# Substitutions in a nanobody against a HicB family antitoxin

The target was a HicB family antitoxin from a type II toxin-antitoxin system of Candidatus Woesebacteria, possibly a single domain of it.

Target sequence: MSKIKPTKILHFNVLFEQDEDGYFVATVSNIPGCYTQGKTLEEAKQRIKEAIKVCLKDEKSCKRLEKIQRPNFIGFENITVQYA

Starting nanobody: QVQLVESGGGLVQAGGSLKVSCAASGRGASRLALAWFRQAPGKEREFVSGITRRGNTGYADSVKGRFTISRDNTKNTVSLQMDSLKPEDTAVYYCAASHIFIPSPGWGELIEYWGQGTQVTVSS

Predicted starting complex, target first:
Amino acid sequence: MSKIKPTKILHFNVLFEQDEDGYFVATVSNIPGCYTQGKTLEEAKQRIKEAIKVCLKDEKSCKRLEKIQRPNFIGFENITVQYA
Amino acid sequence: QVQLVESGGGLVQAGGSLKVSCAASGRGASRLALAWFRQAPGKEREFVSGITRRGNTGYADSVKGRFTISRDNTKNTVSLQMDSLKPEDTAVYYCAASHIFIPSPGWGELIEYWGQGTQVTVSS
């Protein structure tokens, strides 16, 4: 049995939205204030990954983020409600 | 592409106030998060404050309660009101811009555009 390399795997839920100008905006709900944007979804995705990595370099932020890790992501839906 | 021009630096006595401003111009400048960093002689450049297009702000612990960042999206300008100034606030203050907003010490690695800086000197 080969020796397993220790790895920390952290999970982040990233919300992608497209704003009124057509830009893709990425936010991470459990990193307050962290957000990025891009002209394409791929740009926004790459930038949010870089932002998360930078946040993890700060020891205080890293400990906080490890503490609030969620085991599973289920999903979310847009729910439409009509009212008077 | 994006140019950042700082103004408003100068000499002020400890306990005083000073306001620095930055004009951002060029294609896409209105979309960028804007920030202030500073560098004292012999020290590394450090994060001071940041603000998004939508008005979300962040501050370094060393300036919270004394400095206020504000932004005028119509003119693409960002300002830093610095109150209760201390000699340790003496530095060149740099305007900075990025598509990424992280109001924390590591943000400098992801800054896309830097201004030339404006000197702030706080005498004791």

The site comprised a strand (target Y35 to Q37), the loop preceding it, a helical face (target R47 to K57) and an acidic pair (target D19 and D21). Numbering is sequential along each chain, not by an antibody scheme, and residues not marked as the target's belong to the binder.

All structures and outcomes were computed, with no experimental backing. Each step altered the incumbent, the best design up to that point.

## Step 1: G106L

G106L appeared favorable to predicted binding and was kept. In CDR3, glycine had only grazed target V54, whereas leucine lay against target K57 and D58. Nearby, I102 gained target C55 and P103 gained target I31 and C34, although F101 lost some packing. The added side chain probably helped seat the loop at the helix end.

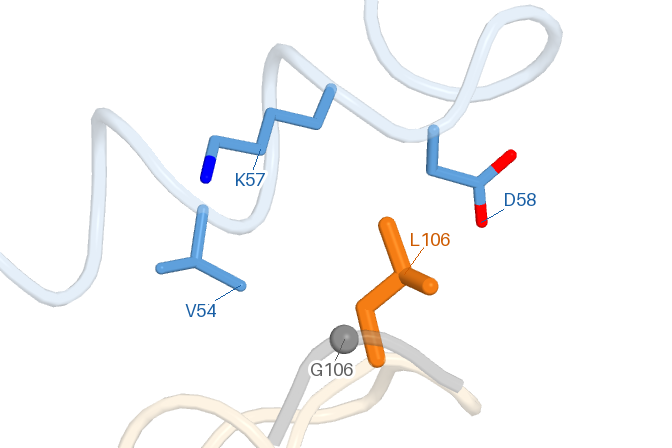
G106L, with the old side chain in gray, the new in orange, and target V54, K57 and D58 in blue. Here and below, any dashes link polar atoms that lie close in one sampled model; the text goes by what most predictions agree on, which may be fewer bonds.

## Step 2: R31Q and R53G

With R31Q and R53G, the binder was predicted to bind less readily, so the incumbent stayed. R31 in CDR1 had formed salt bridges with target D19 and D21 and hydrogen bonds with target Q37; glutamine retained only the packing against target Y23. In CDR2, glycine removed another bridge to target D21. Leaving the acidic pair without positive partners was the likely cost.

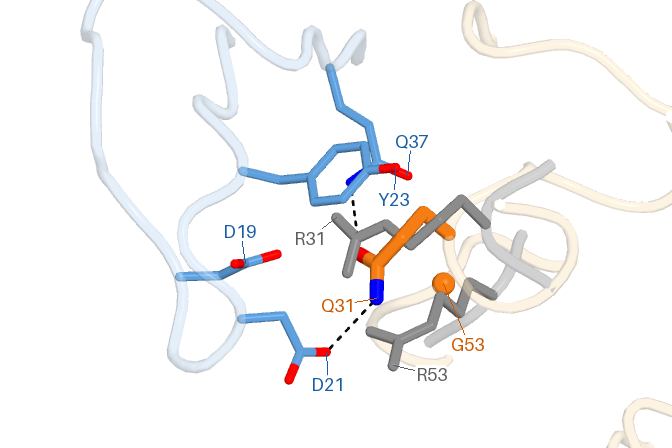
R31Q and R53G with target D19, D21, Y23 and Q37.

## Step 3: H99F and L110R

The modelled interface after H99F and L110R was plausibly far less stable, and both were discarded. In CDR3, H99 had hydrogen-bonded to target R47, and L110 had covered target E50, A51 and V54. The variant could not be placed reliably on the target, so no new contacts were available to explain the decline.

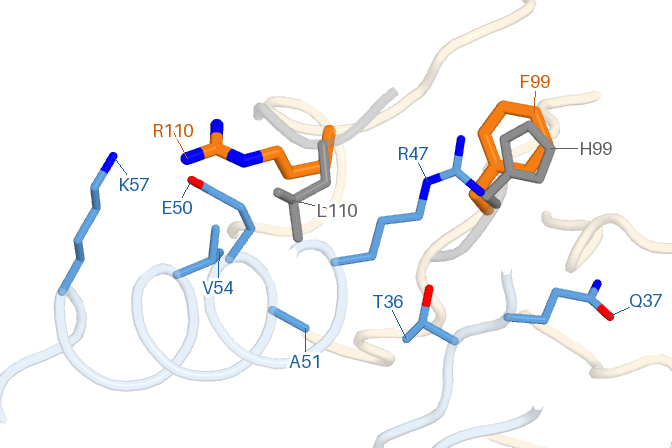
H99F and L110R with target Q37, R47, E50, A51 and V54.

## Step 4: G28T and T52Y

Relative to the incumbent, G28T and T52Y made the predicted interaction stronger, and both were adopted. Neither old residue had held a consistent contact. T28 in CDR1 now brushed target Y23 and K39, while Y52 in CDR2 rested against target Y35, which also gained a backbone hydrogen bond with R53. Aromatic packing may have helped, but the substitutions were not tested separately.

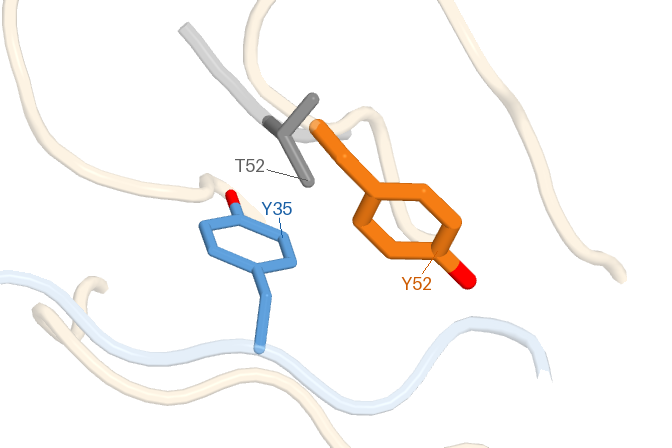
T52Y with target Y35.

## Step 5: H99E

H99E was predicted to loosen binding and was set aside. Glutamate preserved histidine's backbone pairing with target Q37 and its packing against target Q37 and R47, even adding a hydrogen bond. Elsewhere, R53 lost its bond to target Y35, but that also happened in neutral steps, so the contacts offered no clear explanation.

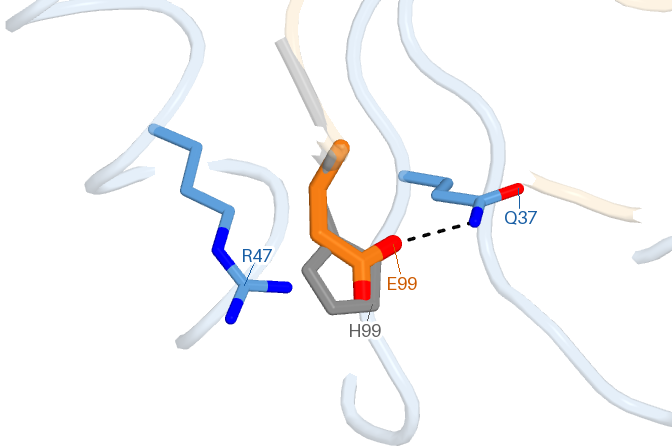
H99E with target Q37 and R47.

## Step 6: R31T and F101Y

R31T and F101Y together appeared strongly unfavorable to predicted binding and were rejected. Threonine still reached target Y23 and Q37 but formed neither salt bridge. Y101 in CDR3 kept the backbone pairing with target Y35 while losing its packing there. New bridges from R53 and R54 to target D19 apparently could not compensate.

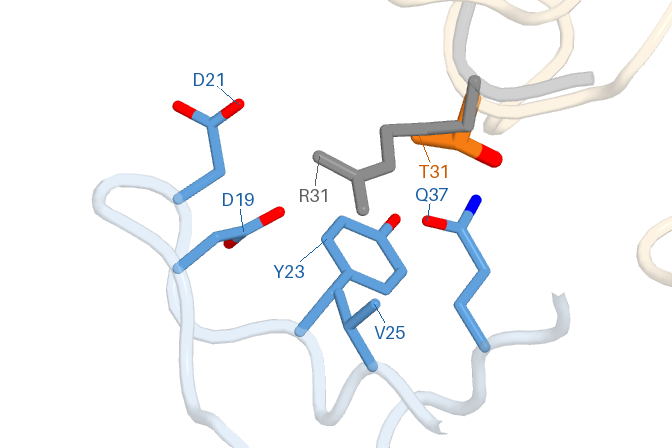
R31T with target D19, D21, Y23, V25 and Q37.

## Step 7: T28I, R31Q and Y52W

Carrying T28I, R31Q and Y52W, the binder was expected to bind much less readily, and none was kept. Tryptophan spread across target Y35, T36 and Q37, but I28 made no lasting contact and Q31 lacked arginine's salt bridges. H99 also lost its backbone pairing with target Q37. Broader packing seemed a poor exchange for these polar interactions.

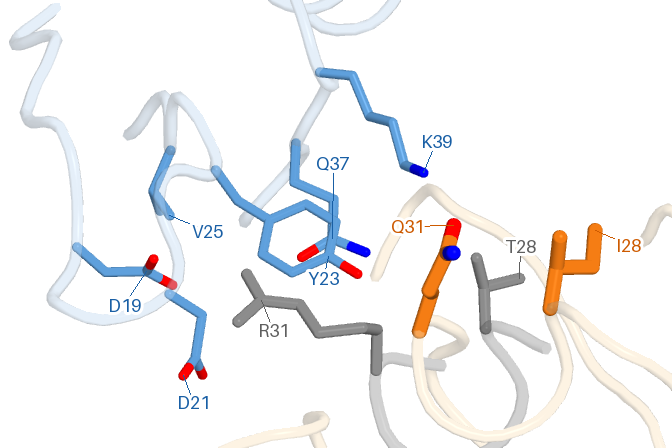
R31Q and T28I with target D19, D21, Y23, Q37 and K39.

## Step 8: F101Y

The computed interface after F101Y alone was plausibly as stable as before, and phenylalanine stayed. Both rings lay against target G33 and Y35, with the same backbone pairing. This pointed to R31T as the main liability in step 6.

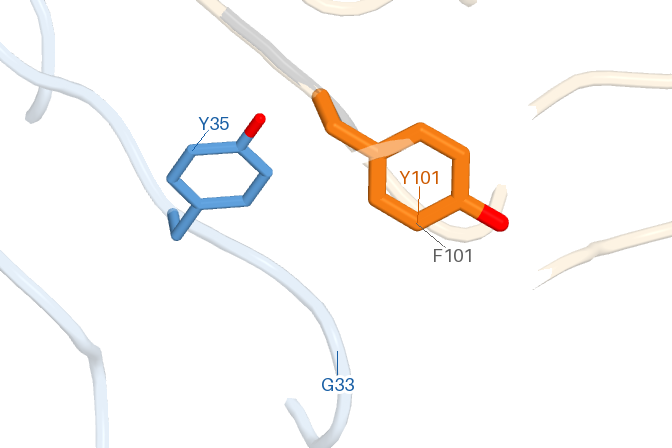
F101Y with target G33 and Y35.

## Step 9: P103A

Compared with the incumbent, P103A weakened the predicted interaction and was dropped. This CDR3 proline had nestled against target I31 and C34, whereas alanine merely skimmed target G33. The proline ring probably supplied nonpolar surface and may also have restrained the loop.

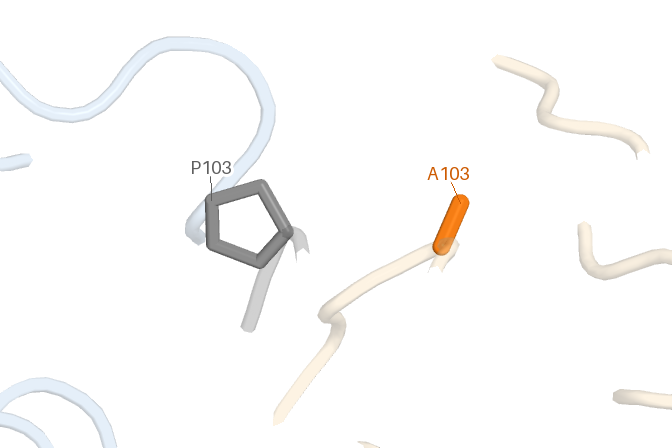
P103A, with the old binder overlaid on the new pose and no target residue near enough to draw.

## Step 10: A33S

With A33S, predicted binding was much like the incumbent's, so alanine remained. This CDR1 residue had made only glancing contact with target Y35, and serine made no consistent contact. There was apparently little to lose.

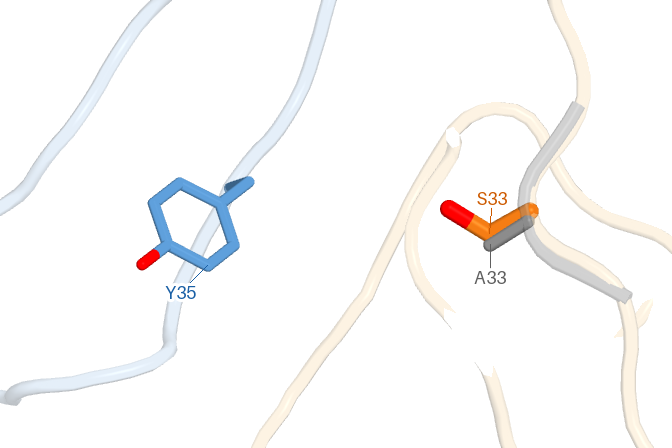
A33S with target Y35.

## Step 11: T28V and F101M

T28V and F101M seemed inconsequential for predicted binding and were not retained. V28 stayed peripheral, just reaching target Y23. Methionine gave up target G33 but preserved both packing and backbone pairing with target Y35, suggesting that position 101 did not require an aromatic ring.

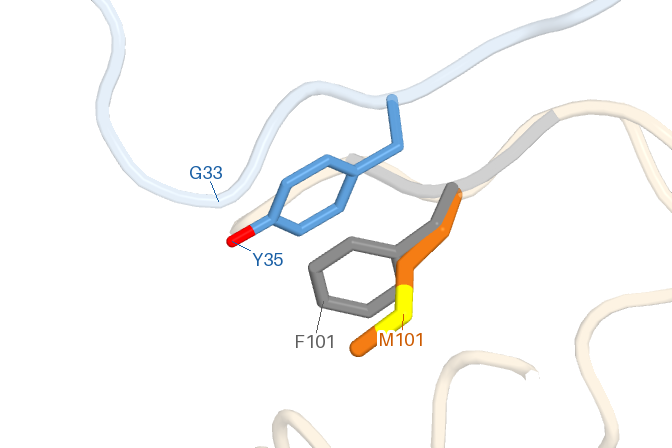
F101M with target G33 and Y35.

## Step 12: L32A and E109A

After L32A and E109A, the binder was predicted to bind less readily, and the incumbent stood. Position 32 in CDR1 grazed target Q37 with either side chain. In CDR3, alanine removed the salt bridge from E109 to target K57 and its packing against target V54. That loss was the more visible cause, although it was not isolated.

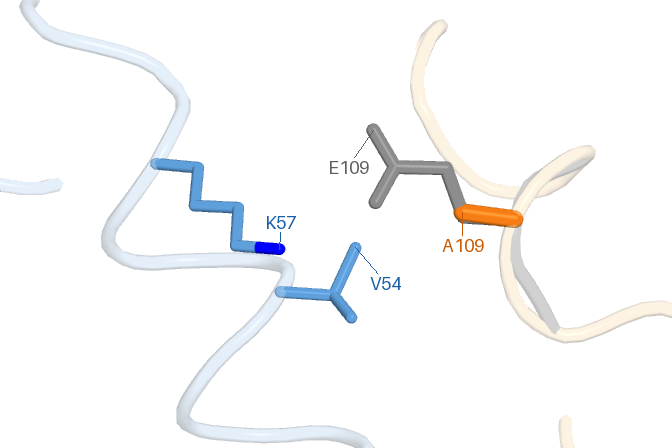
E109A with target V54 and K57.

## Step 13: I100E and P103W

The modelled interface after I100E and P103W was plausibly much less stable, and both were rejected. I100 in CDR3 had fitted among target T36, R47 and A51; glutamate traded that packing for a salt bridge to target R47. Tryptophan met target P32 and G33 in place of target I31 and C34. The new contacts probably could not replace two close nonpolar fits.

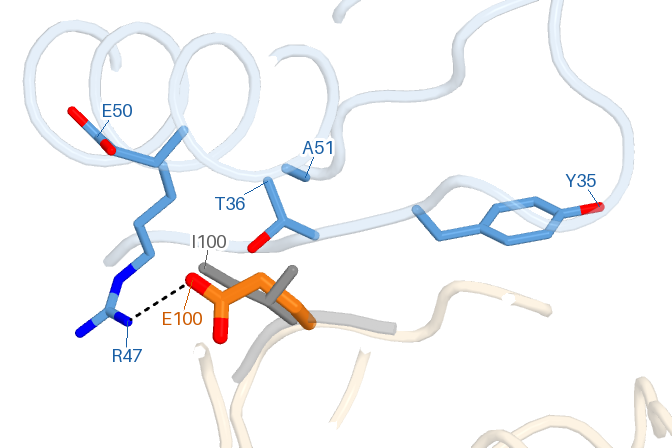
I100E with target Y35, T36, R47, E50 and A51.

## Step 14: A33Q, P103V and S104K

Relative to the incumbent, A33Q, P103V and S104K made the predicted interaction weaker and were discarded. Q33 only brushed target Q37, and K104 exchanged a faint contact with target D58 for faint ones with target C55 and S61. Valine, like alanine earlier, lost proline's fit against target I31 and C34, which may have contributed.

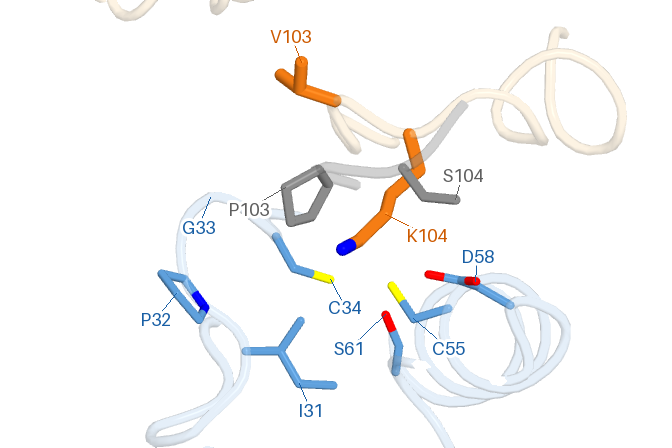
P103V and S104K with target I31, G33, C34, C55, D58 and S61.

## Step 15: I102Y

The I102Y variant was expected to bind about as tightly as the incumbent, which was retained. In CDR3, tyrosine kept isoleucine's contacts with target V54 and C55 and swapped target A51 for C34. The position seemed to accommodate a larger side chain without benefiting from it.

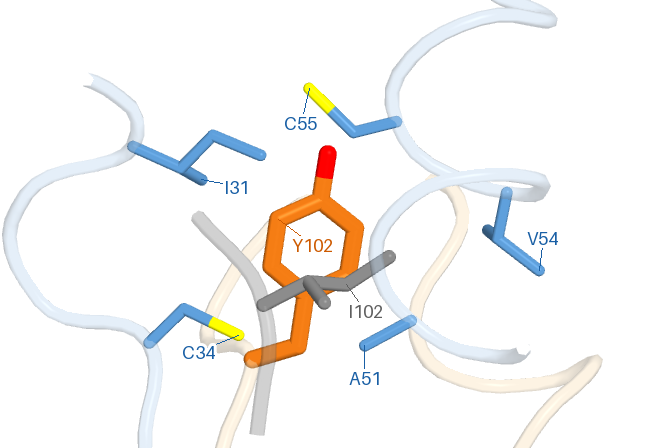
I102Y with target I31, C34, A51, V54 and C55.

## Step 16: H99E, F101V and G108I

Placed in the incumbent, H99E, F101V and G108I appeared favorable to predicted binding, and all were adopted. E99 replaced the backbone pairing with target Q37 by a backbone hydrogen bond to target T36, while also bonding to target Q37. V101 maintained packing and pairing with target Y35, and P103 gained target G33.

Neither glycine nor isoleucine at 108 held a target contact. Since H99E alone had been unfavorable, the combination may have reshaped CDR3, but no single substitution could be credited.

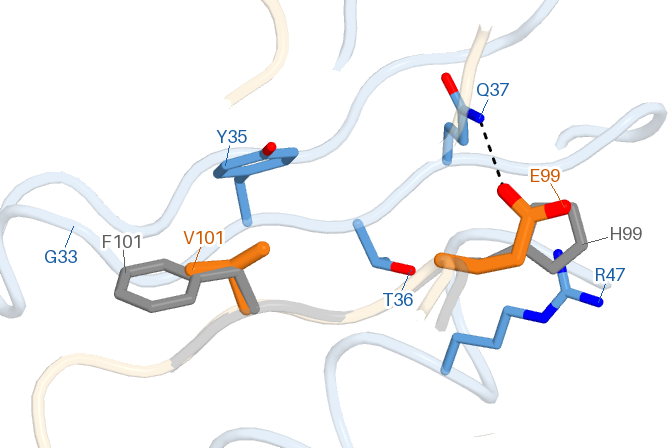
H99E and F101V with target G33, Y35, T36, Q37 and R47.

## Step 17: E99S and V101Q

With E99S and V101Q, the binder was predicted to bind far less readily, so neither was kept. Serine hydrogen-bonded to target R47 but lost glutamate's packing against target Q37 and R47. Glutamine preserved valine's contacts, while R53 lost its hold on target Y35. Reduced packing along the strand was a possible cause.

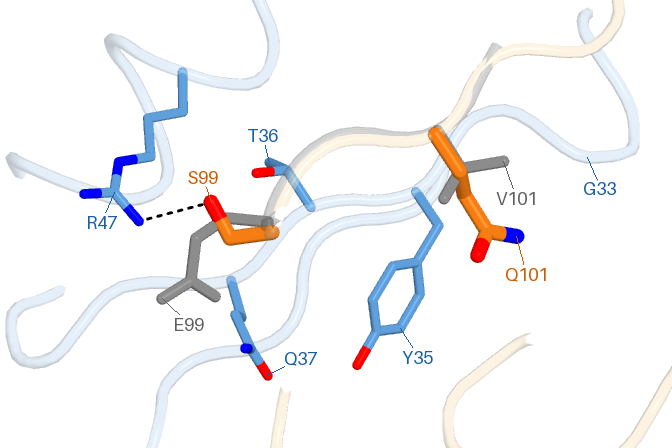
E99S and V101Q with target G33, Y35, T36, Q37 and R47.

## Step 18: R31I

The computed interface after R31I was plausibly far less stable, and arginine stayed. Isoleucine lost every contact with target D19, D21, Y23 and Q37, and new packing by S30 and L32 did not make up the difference. This single substitution gave the clearest evidence for the value of a long, positive side chain here.

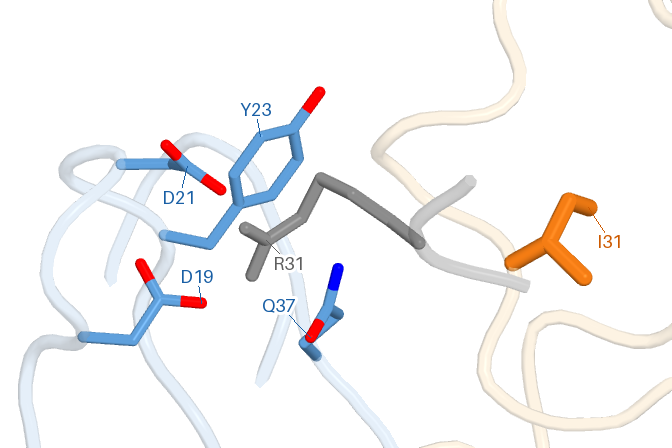
R31I with target D19, D21, Y23 and Q37.

## The final design

The best design came from step 16 and carried G28T, T52Y, H99E, F101V, G106L and G108I. Its predicted binding was far better than that of the starting nanobody, with moderate confidence in the modelled interface.

Final sequence: QVQLVESGGGLVQAGGSLKVSCAASGRTASRLALAWFRQAPGKEREFVSGIYRRGNTGYADSVKGRFTISRDNTKNTVSLQMDSLKPEDTAVYYCAASEIVIPSPLWIELIEYWGQGTQVTVSS

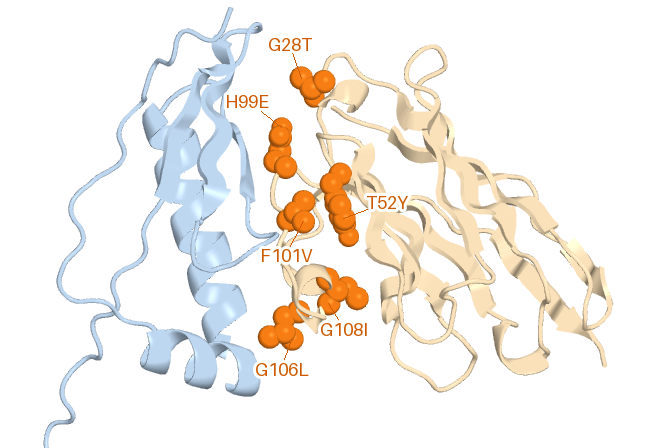
The final complex, with the target in pale blue, the binder in pale orange and side chains that differ from the start as orange spheres.

## What this target wants from a binder

The predictions favored arginine at binder position 31, bridging target D19 and D21 and bonding to target Q37. Along the strand, they favored backbone pairing between position 101 and target Y35, which several hydrophobic or aromatic side chains supported, with Y52 and R53 packed alongside. Glutamate at 99 was favored only in the company of V101 and I108.

Against the target's helix and loop, the preferred surface was largely nonpolar: isoleucine at 100, isoleucine or tyrosine at 102, proline at 103, and leucines at 106 and 110. At its edge, E109 supplied a negative partner for target K57.

The predictions argued most directly against replacing R31 or P103. Less certainly, because the substitutions came in groups, they disfavored charges at 100 or 110, loss of the acid at 109, and serine at 99 combined with glutamine at 101.